A nanobody against a flagellar FlbD family protein

The target is a flagellar FlbD family protein from Exiguobacterium, or possibly one domain of it: MITLTTLRETPLVLNAILIEAVRSTPDTTIQLVGGQTYVVKETLEEVKDATIDFYRQVGLTGLNSARRLEDGRRKEEE

Our starting nanobody is: QVQLVESGGGLVQAGDSLTLSCAASGRTSSIYAMGWFRQHPGKEREFVASIRLKYGRTYYADSVKGRFTISRDDVKNMVYLQMNSLKPEDTAVYYCAAALRHGYFRDEGTYAYWGQGTQVTVSS

Folding the sequences together gives this model.
């Protein structure tokens, strides 16, 4: 999970795996798989940093968990 | 891991300025953001300001906007809080904090490391 900030200055916790697209127009809008959207105070770059950090944590702690996710989407052996 | 030491607190009069410093040591390359919090007597600690080190983006509590400025010196691993136009209600213990990841920077829980605090007292 990643924690972002809404325009009302409240926390928003998202499952970063579900992020489909991130746009800046000019507010940063996050589109989830399934069509839900959220507007956040973070820049596009800050959202990217949080997402990359999330995947690094999943990779380090859950090499077996990341393998299970990748097996569900593509065949990968490591 | 990371150690933080605040300095620069003291007794001043209303309308005065004061600069707090926070020296970071240890694994400082792991720090994503630095923040300042303060605790008034008998109250919970409250957010003052934050800075994201990679981008230099700053954010302030409404109560200090226009009067306080957070800044950094990456070479010295220092973060500063310049406090201008001080008021008696700014009297508090000021804490420096470091976050290792992006998060909700108004929340204490976002920060992994904390200094011991420095007292600021503003008399009328």
């Amino acid at each position: 999970m990643i924690t972002l900030t809404t325009l009302r200055e409240t926390p928003l916790v998202l499952n970063a795996i579900l992020i489909e697209a991130v746009r800046s127009t000019p507010d940063t809008t996050i589109q989830l798989v399934g069509g839900q959207t959220y507007v956040v105070k973070e820049t596009l770059e800050e959202v990217k940093d949080a997402t990359i950090d999330f995947y690094r944590q999943v990779g380090l702690t859950g090499l077996n968990s990341a393998r299970r996710l990748e097996d569900g989407r593509r065949k990968e052996e490591e | 891991q990371v150690q933080l030491v605040e300095s620069g607190g003291g007794l001043v009069q209303a309308g005065d300025s004061l600069t707090l410093s926070c020296a970071a040591s240890g694994r400082t390359s792991s720090i994503y953001a630095m923040g300042w919090f303060r605790q008034h007597p008998g109250k919970e600690r409250e957010f003052v300001a934050s800075i994201r080190l990679k981008y230099g983006r700053t954010y302030y509590a409404d109560s200090v906007k226009g009067r306080f400025t957070i800044s950094r010196d990456d070479v010295k691993n220092m973060v500063y809080l310049q406090m201008n136009s001080l008021k008696p209600e700014d009297t508090a213990v000021y804490y420096c904090a470091a976050a290792l990841r992006h998060g909700y920077f108004r929340d204490e829980g976002t920060y992994a490391y904390w200094g011991q605090g420095t007292q600021v007292t503003v008399s009328s």

The site pairs an acidic helix on the target, carrying Glu45, Glu46, Asp49 and Asp53, with strands carrying Thr5, Glu9, Thr10 and Pro11. The nanobody's CDR2 loop faces the helix, while CDR3 reaches both helix and strands. Numbering is sequential along each chain and follows no antibody scheme. Every structure here, and every verdict on binding, comes from computation rather than measurement. Each step modifies the best design so far, which we call the parent sequence.

1. We begin with arginine 52 to isoleucine in CDR2 and arginine 101 to tyrosine in CDR3. Arg52 forms a salt bridge with the target's Glu46; Arg101 forms one with Asp53 and rests against Gln57. The predicted effect is positive, and this becomes the parent sequence. Ile52 now lies against Glu46 and Tyr101 against Asp53. The nanobody's Tyr32 gains packing and a hydrogen bond with Asp49, while its Arg57 leaves target Thr43. Better fit may outweigh the lost salt bridges, though we cannot credit either mutation alone.

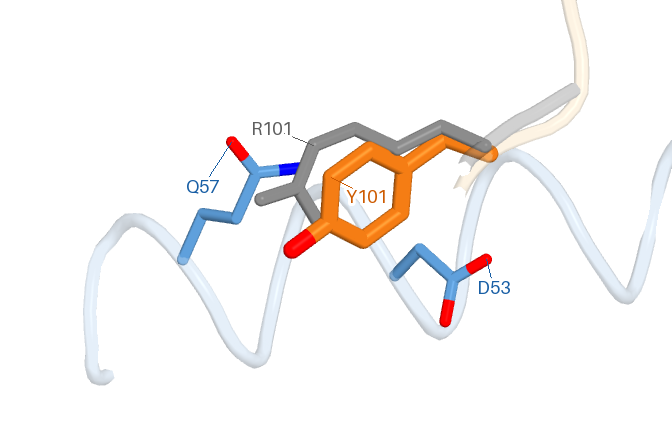
Arginine 101 (gray) to tyrosine (orange), with the target's Asp53 and Gln57 in blue. Throughout, dashed lines are the polar contacts of just the one model drawn; the discussion ignores those that don't recur across predictions.

2. Next comes isoleucine 52 to phenylalanine, where the nanobody presses on the target's Glu46. This is predicted to impair binding, so isoleucine stays. Phe52 only grazes Glu46, the nanobody's His102 loses its packing there, and Tyr32 releases Asp49. New contacts elsewhere, including a salt bridge from nanobody Lys65 to target Glu9, suggest that the bulky ring shifts the whole binder.

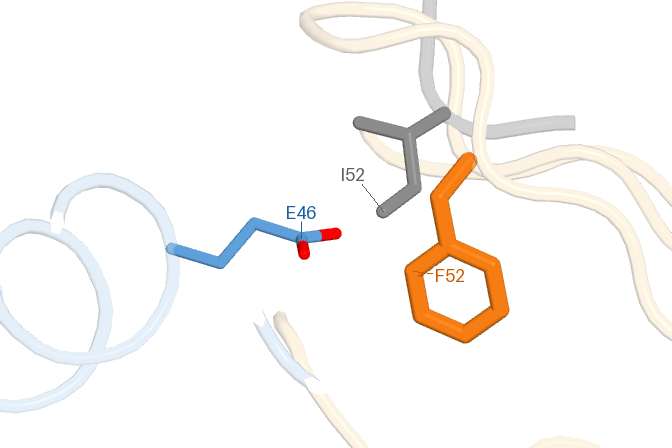
Isoleucine 52 to phenylalanine, beside the target's Glu46.

3. In CDR3, we take tyrosine 101 to asparagine and tyrosine 104 to methionine. Tyr101 contacts the target's Asp53; Tyr104 covers Thr5, Glu9, Thr10 and Pro11 and hydrogen-bonds to the Glu9 backbone. The predicted effect is strongly negative, and both tyrosines stay. No reliable bound arrangement emerges. Lost aromatic packing is a plausible cause, at either position or both.

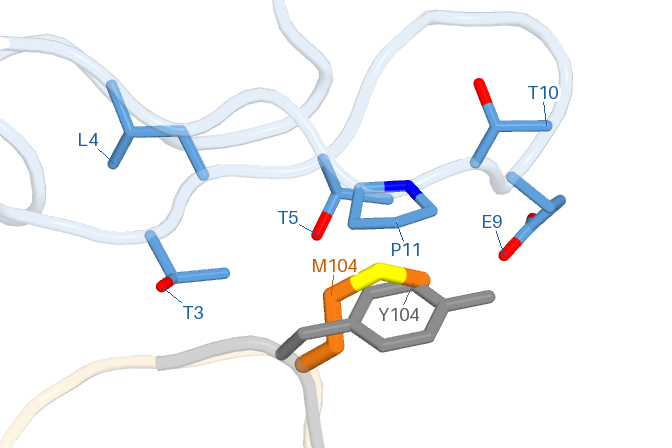
Tyrosine 104 to methionine, with target residues including Thr5, Glu9 and Pro11.

4. Consider tyrosine 59 to valine in CDR2, where the ring only brushes the target's Glu46. Binding is predicted to improve, and Val59 joins the parent sequence. The valine itself scarcely reaches target Glu9, but the nanobody's Arg106 adds packing to its salt bridge with that residue. Perhaps removing a large, little-used ring lets the nanobody settle closer to the strands.

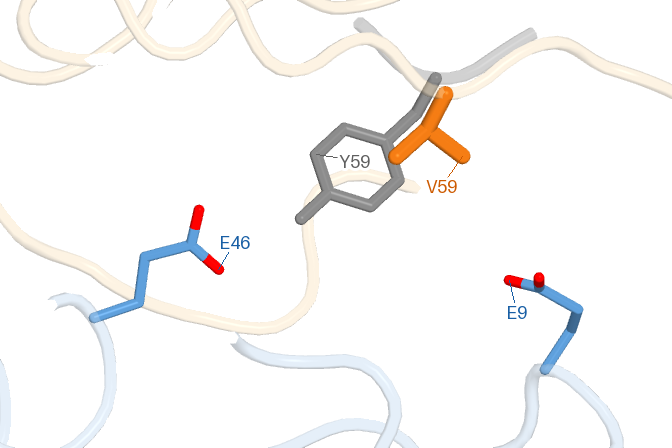
Tyrosine 59 to valine, with the target's Glu9 and Glu46.

5. This step combines tyrosine 55 to valine with tyrosine 101 to asparagine. Tyr55, in CDR2, spans the target's Glu45, Glu46 and Asp49, hydrogen-bonding to the last; Tyr101 meets Asp53. The pair is predicted to impair binding severely and is dropped. The nanobody cannot be placed with confidence, possibly because the shorter side chains cover too little of the helix.

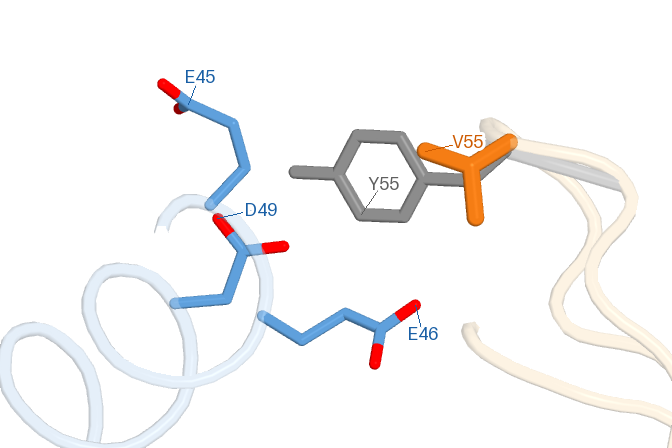
Tyrosine 55 to valine, overlaid on the parent's pose beside target Glu45, Glu46 and Asp49.

6. Now we try valine 59 to asparagine, at a position in faint contact with the target's Glu9. The predicted effect is about neutral, and we keep valine. Asn59 does make a hydrogen bond to Glu9, but that may merely replace bonds to water. Being smaller than tyrosine seems to matter more here than polarity.

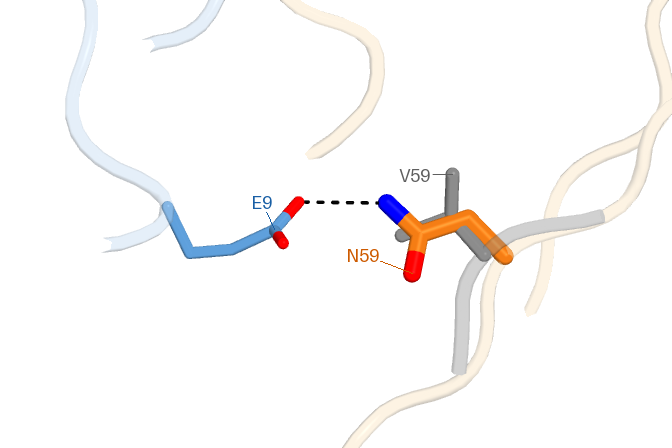
Valine 59 to asparagine, near the target's Glu9.

7. Within CDR2, isoleucine 52 to methionine accompanies lysine 54 to valine. Ile52 sits against the target's Glu46, and Lys54 forms a salt bridge with Asp49. A large negative effect is predicted, so the parent sequence stands. There is no dependable complex to inspect. Losing a positive charge beside an acidic helix could be costly, but so could the longer, more flexible methionine.

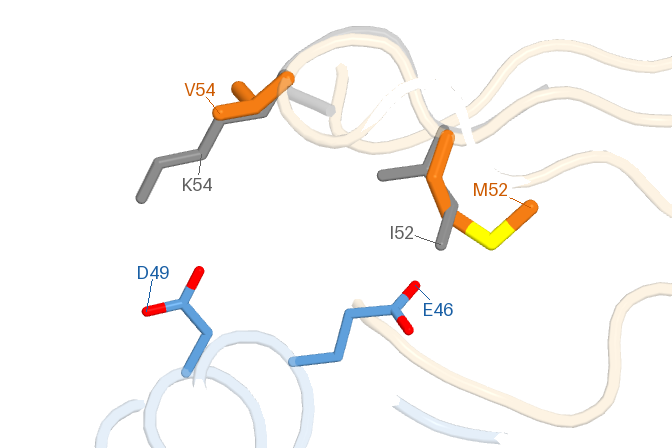
Isoleucine 52 to methionine and lysine 54 to valine, with target Glu46 and Asp49.

8. We pair tyrosine 32 to asparagine in CDR1 with arginine 106 to isoleucine in CDR3. Tyr32 hydrogen-bonds to the target's Asp49, and Arg106 pairs with Glu9. These mutations are predicted to impair binding greatly, and neither is kept. Ile106 still touches Glu9, without the salt bridge, while Asn32 finds no lasting partner. The nanobody's Ile52, Tyr55 and Tyr101 lose contacts along the helix, and its Asp62 comes near Glu9. A looser fit and like-charge repulsion may both contribute.

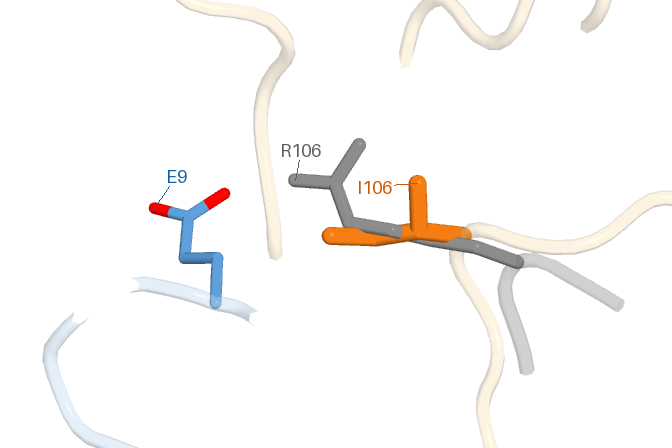
Arginine 106 to isoleucine, beside the target's Glu9.

9. What about tyrosine 32 to glutamate with isoleucine 52 to phenylalanine? The old residues contact the target's Asp49 and Glu46, respectively. The predicted effect is sharply negative, and we discard the pair. No convincing pose is found. Phe52 is already unfavorable alone, and a glutamate near Asp49 probably adds repulsion.

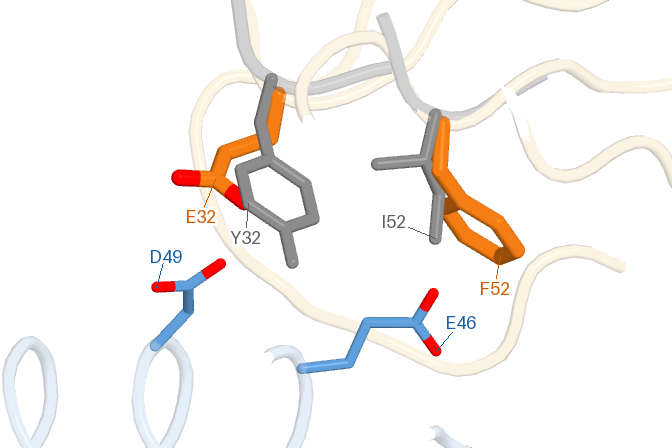
Tyrosine 32 to glutamate and isoleucine 52 to phenylalanine, overlaid on the parent's pose with target Glu46 and Asp49.

10. Here we take tyrosine 101 to arginine and tyrosine 104 to serine, replacing the rings on the target's Asp53 and on its strands. This is predicted to impair binding heavily, and the parent sequence is unchanged. The nanobody's placement becomes uncertain. Since the starting design accommodates Arg101, suspicion falls on the small Ser104, although this step does not isolate it.

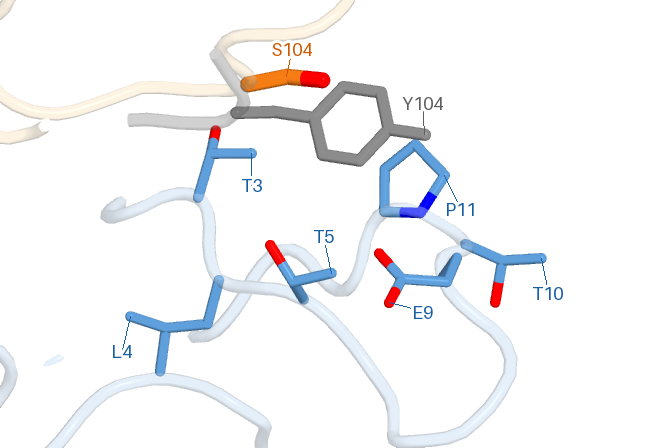
Tyrosine 104 to serine, with the target's Thr3 to Thr5 and Glu9 to Pro11.

11. The next mutation is isoleucine 52 to serine, at the contact with the target's Glu46. Its predicted effect is strongly negative, so Ile52 remains. Serine hardly reaches Glu46. The nanobody's Tyr32 lets go of Asp49 and Arg106 loses its packing against Glu9, although Tyr101 picks up target Gln57. With phenylalanine apparently too large and serine too small or polar, this position seems to favor a medium hydrophobic side chain.

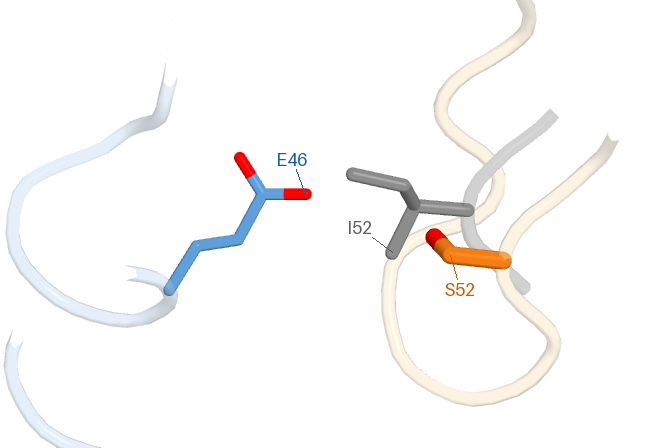
Isoleucine 52 to serine, next to the target's Glu46.

12. We turn to tyrosine 55 to tryptophan. Tyr55 lies across the target's Glu45, Glu46 and Asp49, with a hydrogen bond to Asp49. Predicted binding is essentially unchanged, and tyrosine stays. Trp55 reproduces all those contacts, presumably because it too combines a flat aromatic face with a hydrogen-bond donor.

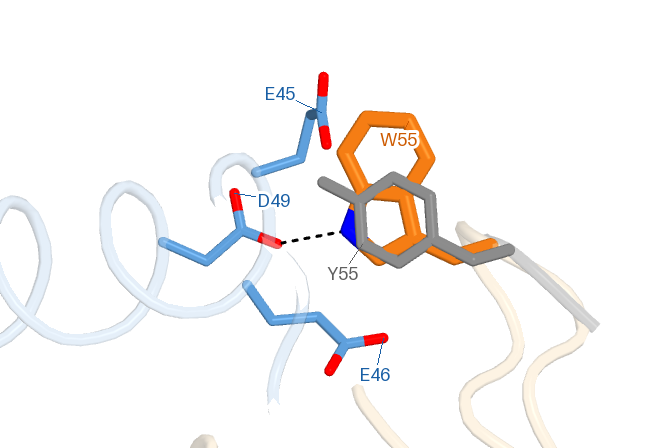
Tyrosine 55 to tryptophan, with the target's Glu45, Glu46 and Asp49.

13. Take tyrosine 32 to tryptophan together with tyrosine 104 to histidine. Tyr32 hydrogen-bonds to the target's Asp49, and Tyr104 to the Glu9 backbone. The predicted effect is large and negative, and neither mutation goes forward. The model offers no trustworthy arrangement. Both replacements are aromatic, which suggests that at least one position depends on tyrosine's particular shape or hydroxyl.

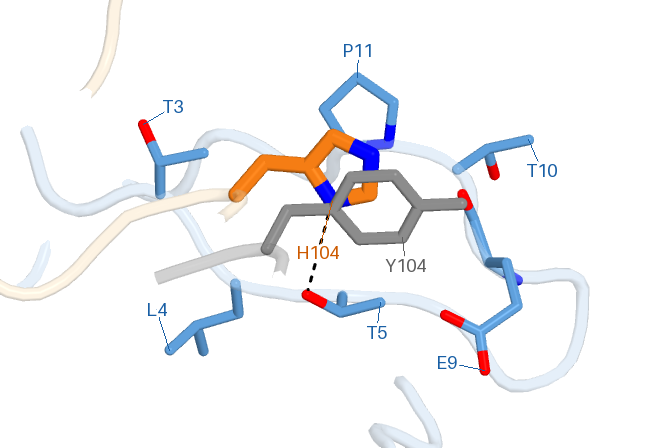
Tyrosine 104 to histidine, with target residues including Glu9, Thr10 and Pro11.

14. This step is tyrosine 32 to serine alone, replacing the residue that leans on and hydrogen-bonds to the target's Asp49. It is predicted to impair binding severely, so we retain tyrosine. Ser32 makes no stable contact, and the nanobody's Ile52, Tyr55 and Tyr101 lose their packing against Glu46, Asp49 and Asp53, respectively. Serine's hydroxyl probably cannot reach far enough, and Tyr32 appears to help seat the other loops.

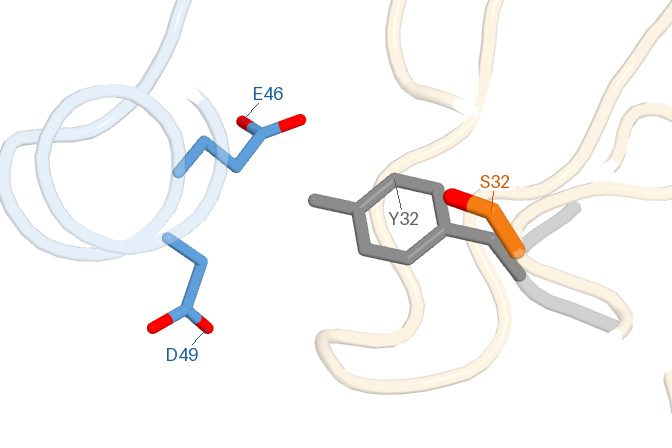
Tyrosine 32 to serine, with the target's Glu46 and Asp49.

15. Now tyrosine 55 to glutamate comes with tyrosine 104 to arginine. The first ring covers the target's helix around Glu46, the second its strands. We get a strongly negative predicted effect and keep the parent sequence. Without a credible pose, we can only infer that Glu55 repels the acidic helix, that Arg104 fits the strands poorly, or both.

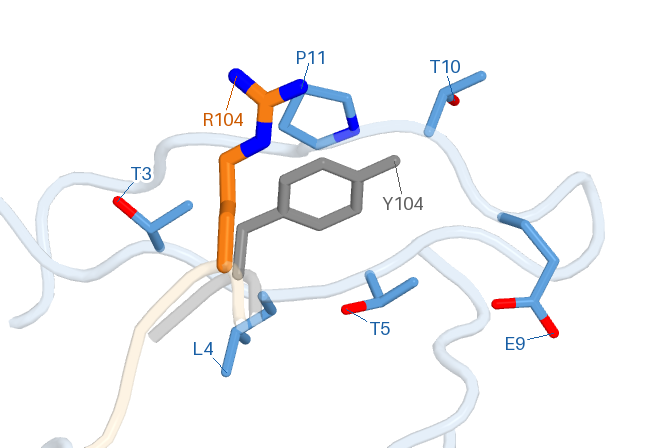
Tyrosine 104 to arginine, overlaid on the parent's pose near target Thr5, Glu9 and Pro11.

16. We change neighbors in CDR3: glycine 103 to asparagine and tyrosine 104 to arginine. Gly103 skims the target's Thr3 and Glu42, while Tyr104 rests on the strands. Together they are predicted to impair binding greatly and are set aside. The complex is again poorly defined. Besides the loss of the ring, replacing glycine may crowd the interface or restrict the loop's backbone.

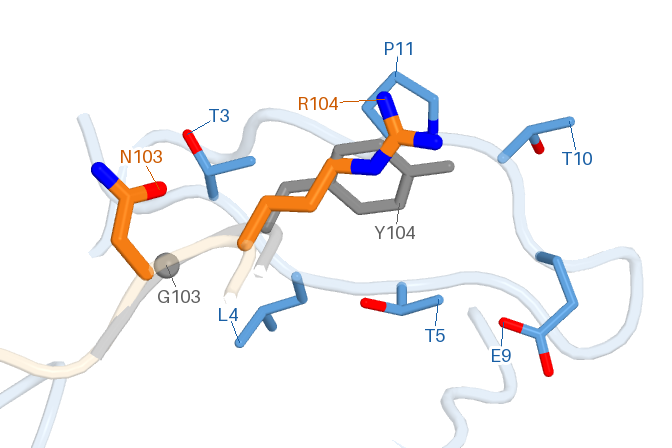
Glycine 103 to asparagine and tyrosine 104 to arginine, with target residues including Thr3, Thr5 and Glu9.

17. Consider tyrosine 32 to histidine, at the hydrogen bond to the target's Asp49. The predicted effect is negative, and Tyr32 stays. His32 holds no consistent contact; the nanobody's Ile52 and His102 slip from Glu46 and Tyr101 from Asp53, while Arg57 gains target Glu42. The shorter ring probably cannot bridge to Asp49. The contacts do not explain why the penalty is milder than with serine.

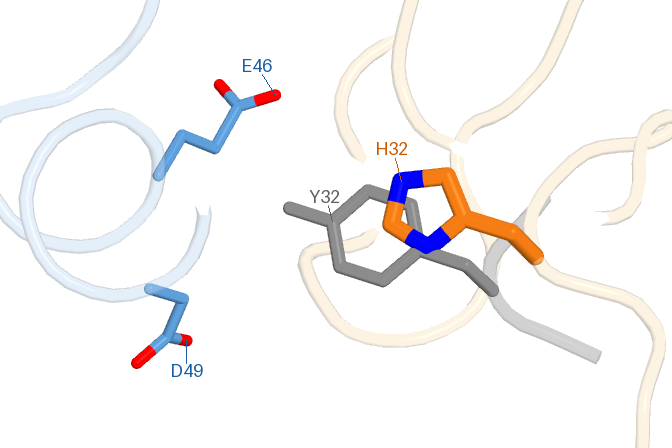
Tyrosine 32 to histidine, near the target's Glu46 and Asp49.

18. We combine tyrosine 32 to arginine with tyrosine 104 to isoleucine, changing the residues on the target's Asp49 and on its strands. The combination is predicted to impair binding severely and is not adopted. No clear binding mode emerges. Arginine could in principle pair with Asp49, but charge apparently does not make up for losing these tyrosines.

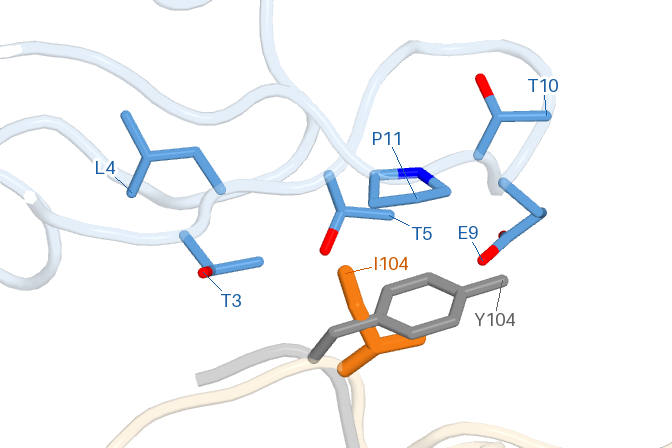
Tyrosine 104 to isoleucine, with target residues including Thr5, Thr10 and Pro11.

The best design overall comes from step 4 and carries arginine 52 to isoleucine, tyrosine 59 to valine and arginine 101 to tyrosine. It is predicted to bind far better than the start, with moderate confidence in the modelled interface.

Its sequence is: QVQLVESGGGLVQAGDSLTLSCAASGRTSSIYAMGWFRQHPGKEREFVASIILKYGRTVYADSVKGRFTISRDDVKNMVYLQMNSLKPEDTAVYYCAAALYHGYFRDEGTYAYWGQGTQVTVSS

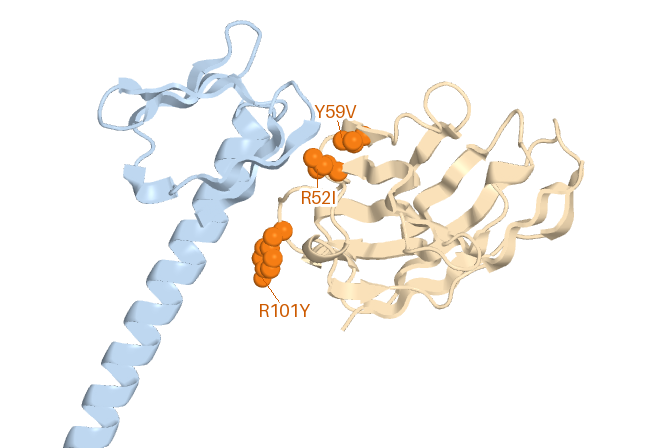
The final complex, with the target pale blue, the nanobody pale orange and the mutated side chains as orange spheres.

So what does this target want? Along its acidic helix, the predictions favor close packing supported by hydrogen bonds. Single mutations make the clearest case for the nanobody's Tyr32, which reaches target Asp49, and for the medium-sized, hydrophobic Ile52 against Glu46. Position 55 accepts either tyrosine or tryptophan as an aromatic hydrogen-bond donor, and position 59 favors something smaller than tyrosine, such as valine or asparagine.

The predictions also favor keeping the nanobody's Tyr104 on the strands, Tyr101 on Asp53, and the salt bridges from Lys54 to Asp49 and Arg106 to Glu9, although that evidence comes only from paired mutations. Its Arg57 and His102 complete the interface around Glu46 and remain untested. The changes to avoid, on these predictions, are shortening residue 32, making residue 52 bulky or tiny and, less certainly, replacing Tyr104 or pointing acidic side chains at the helix.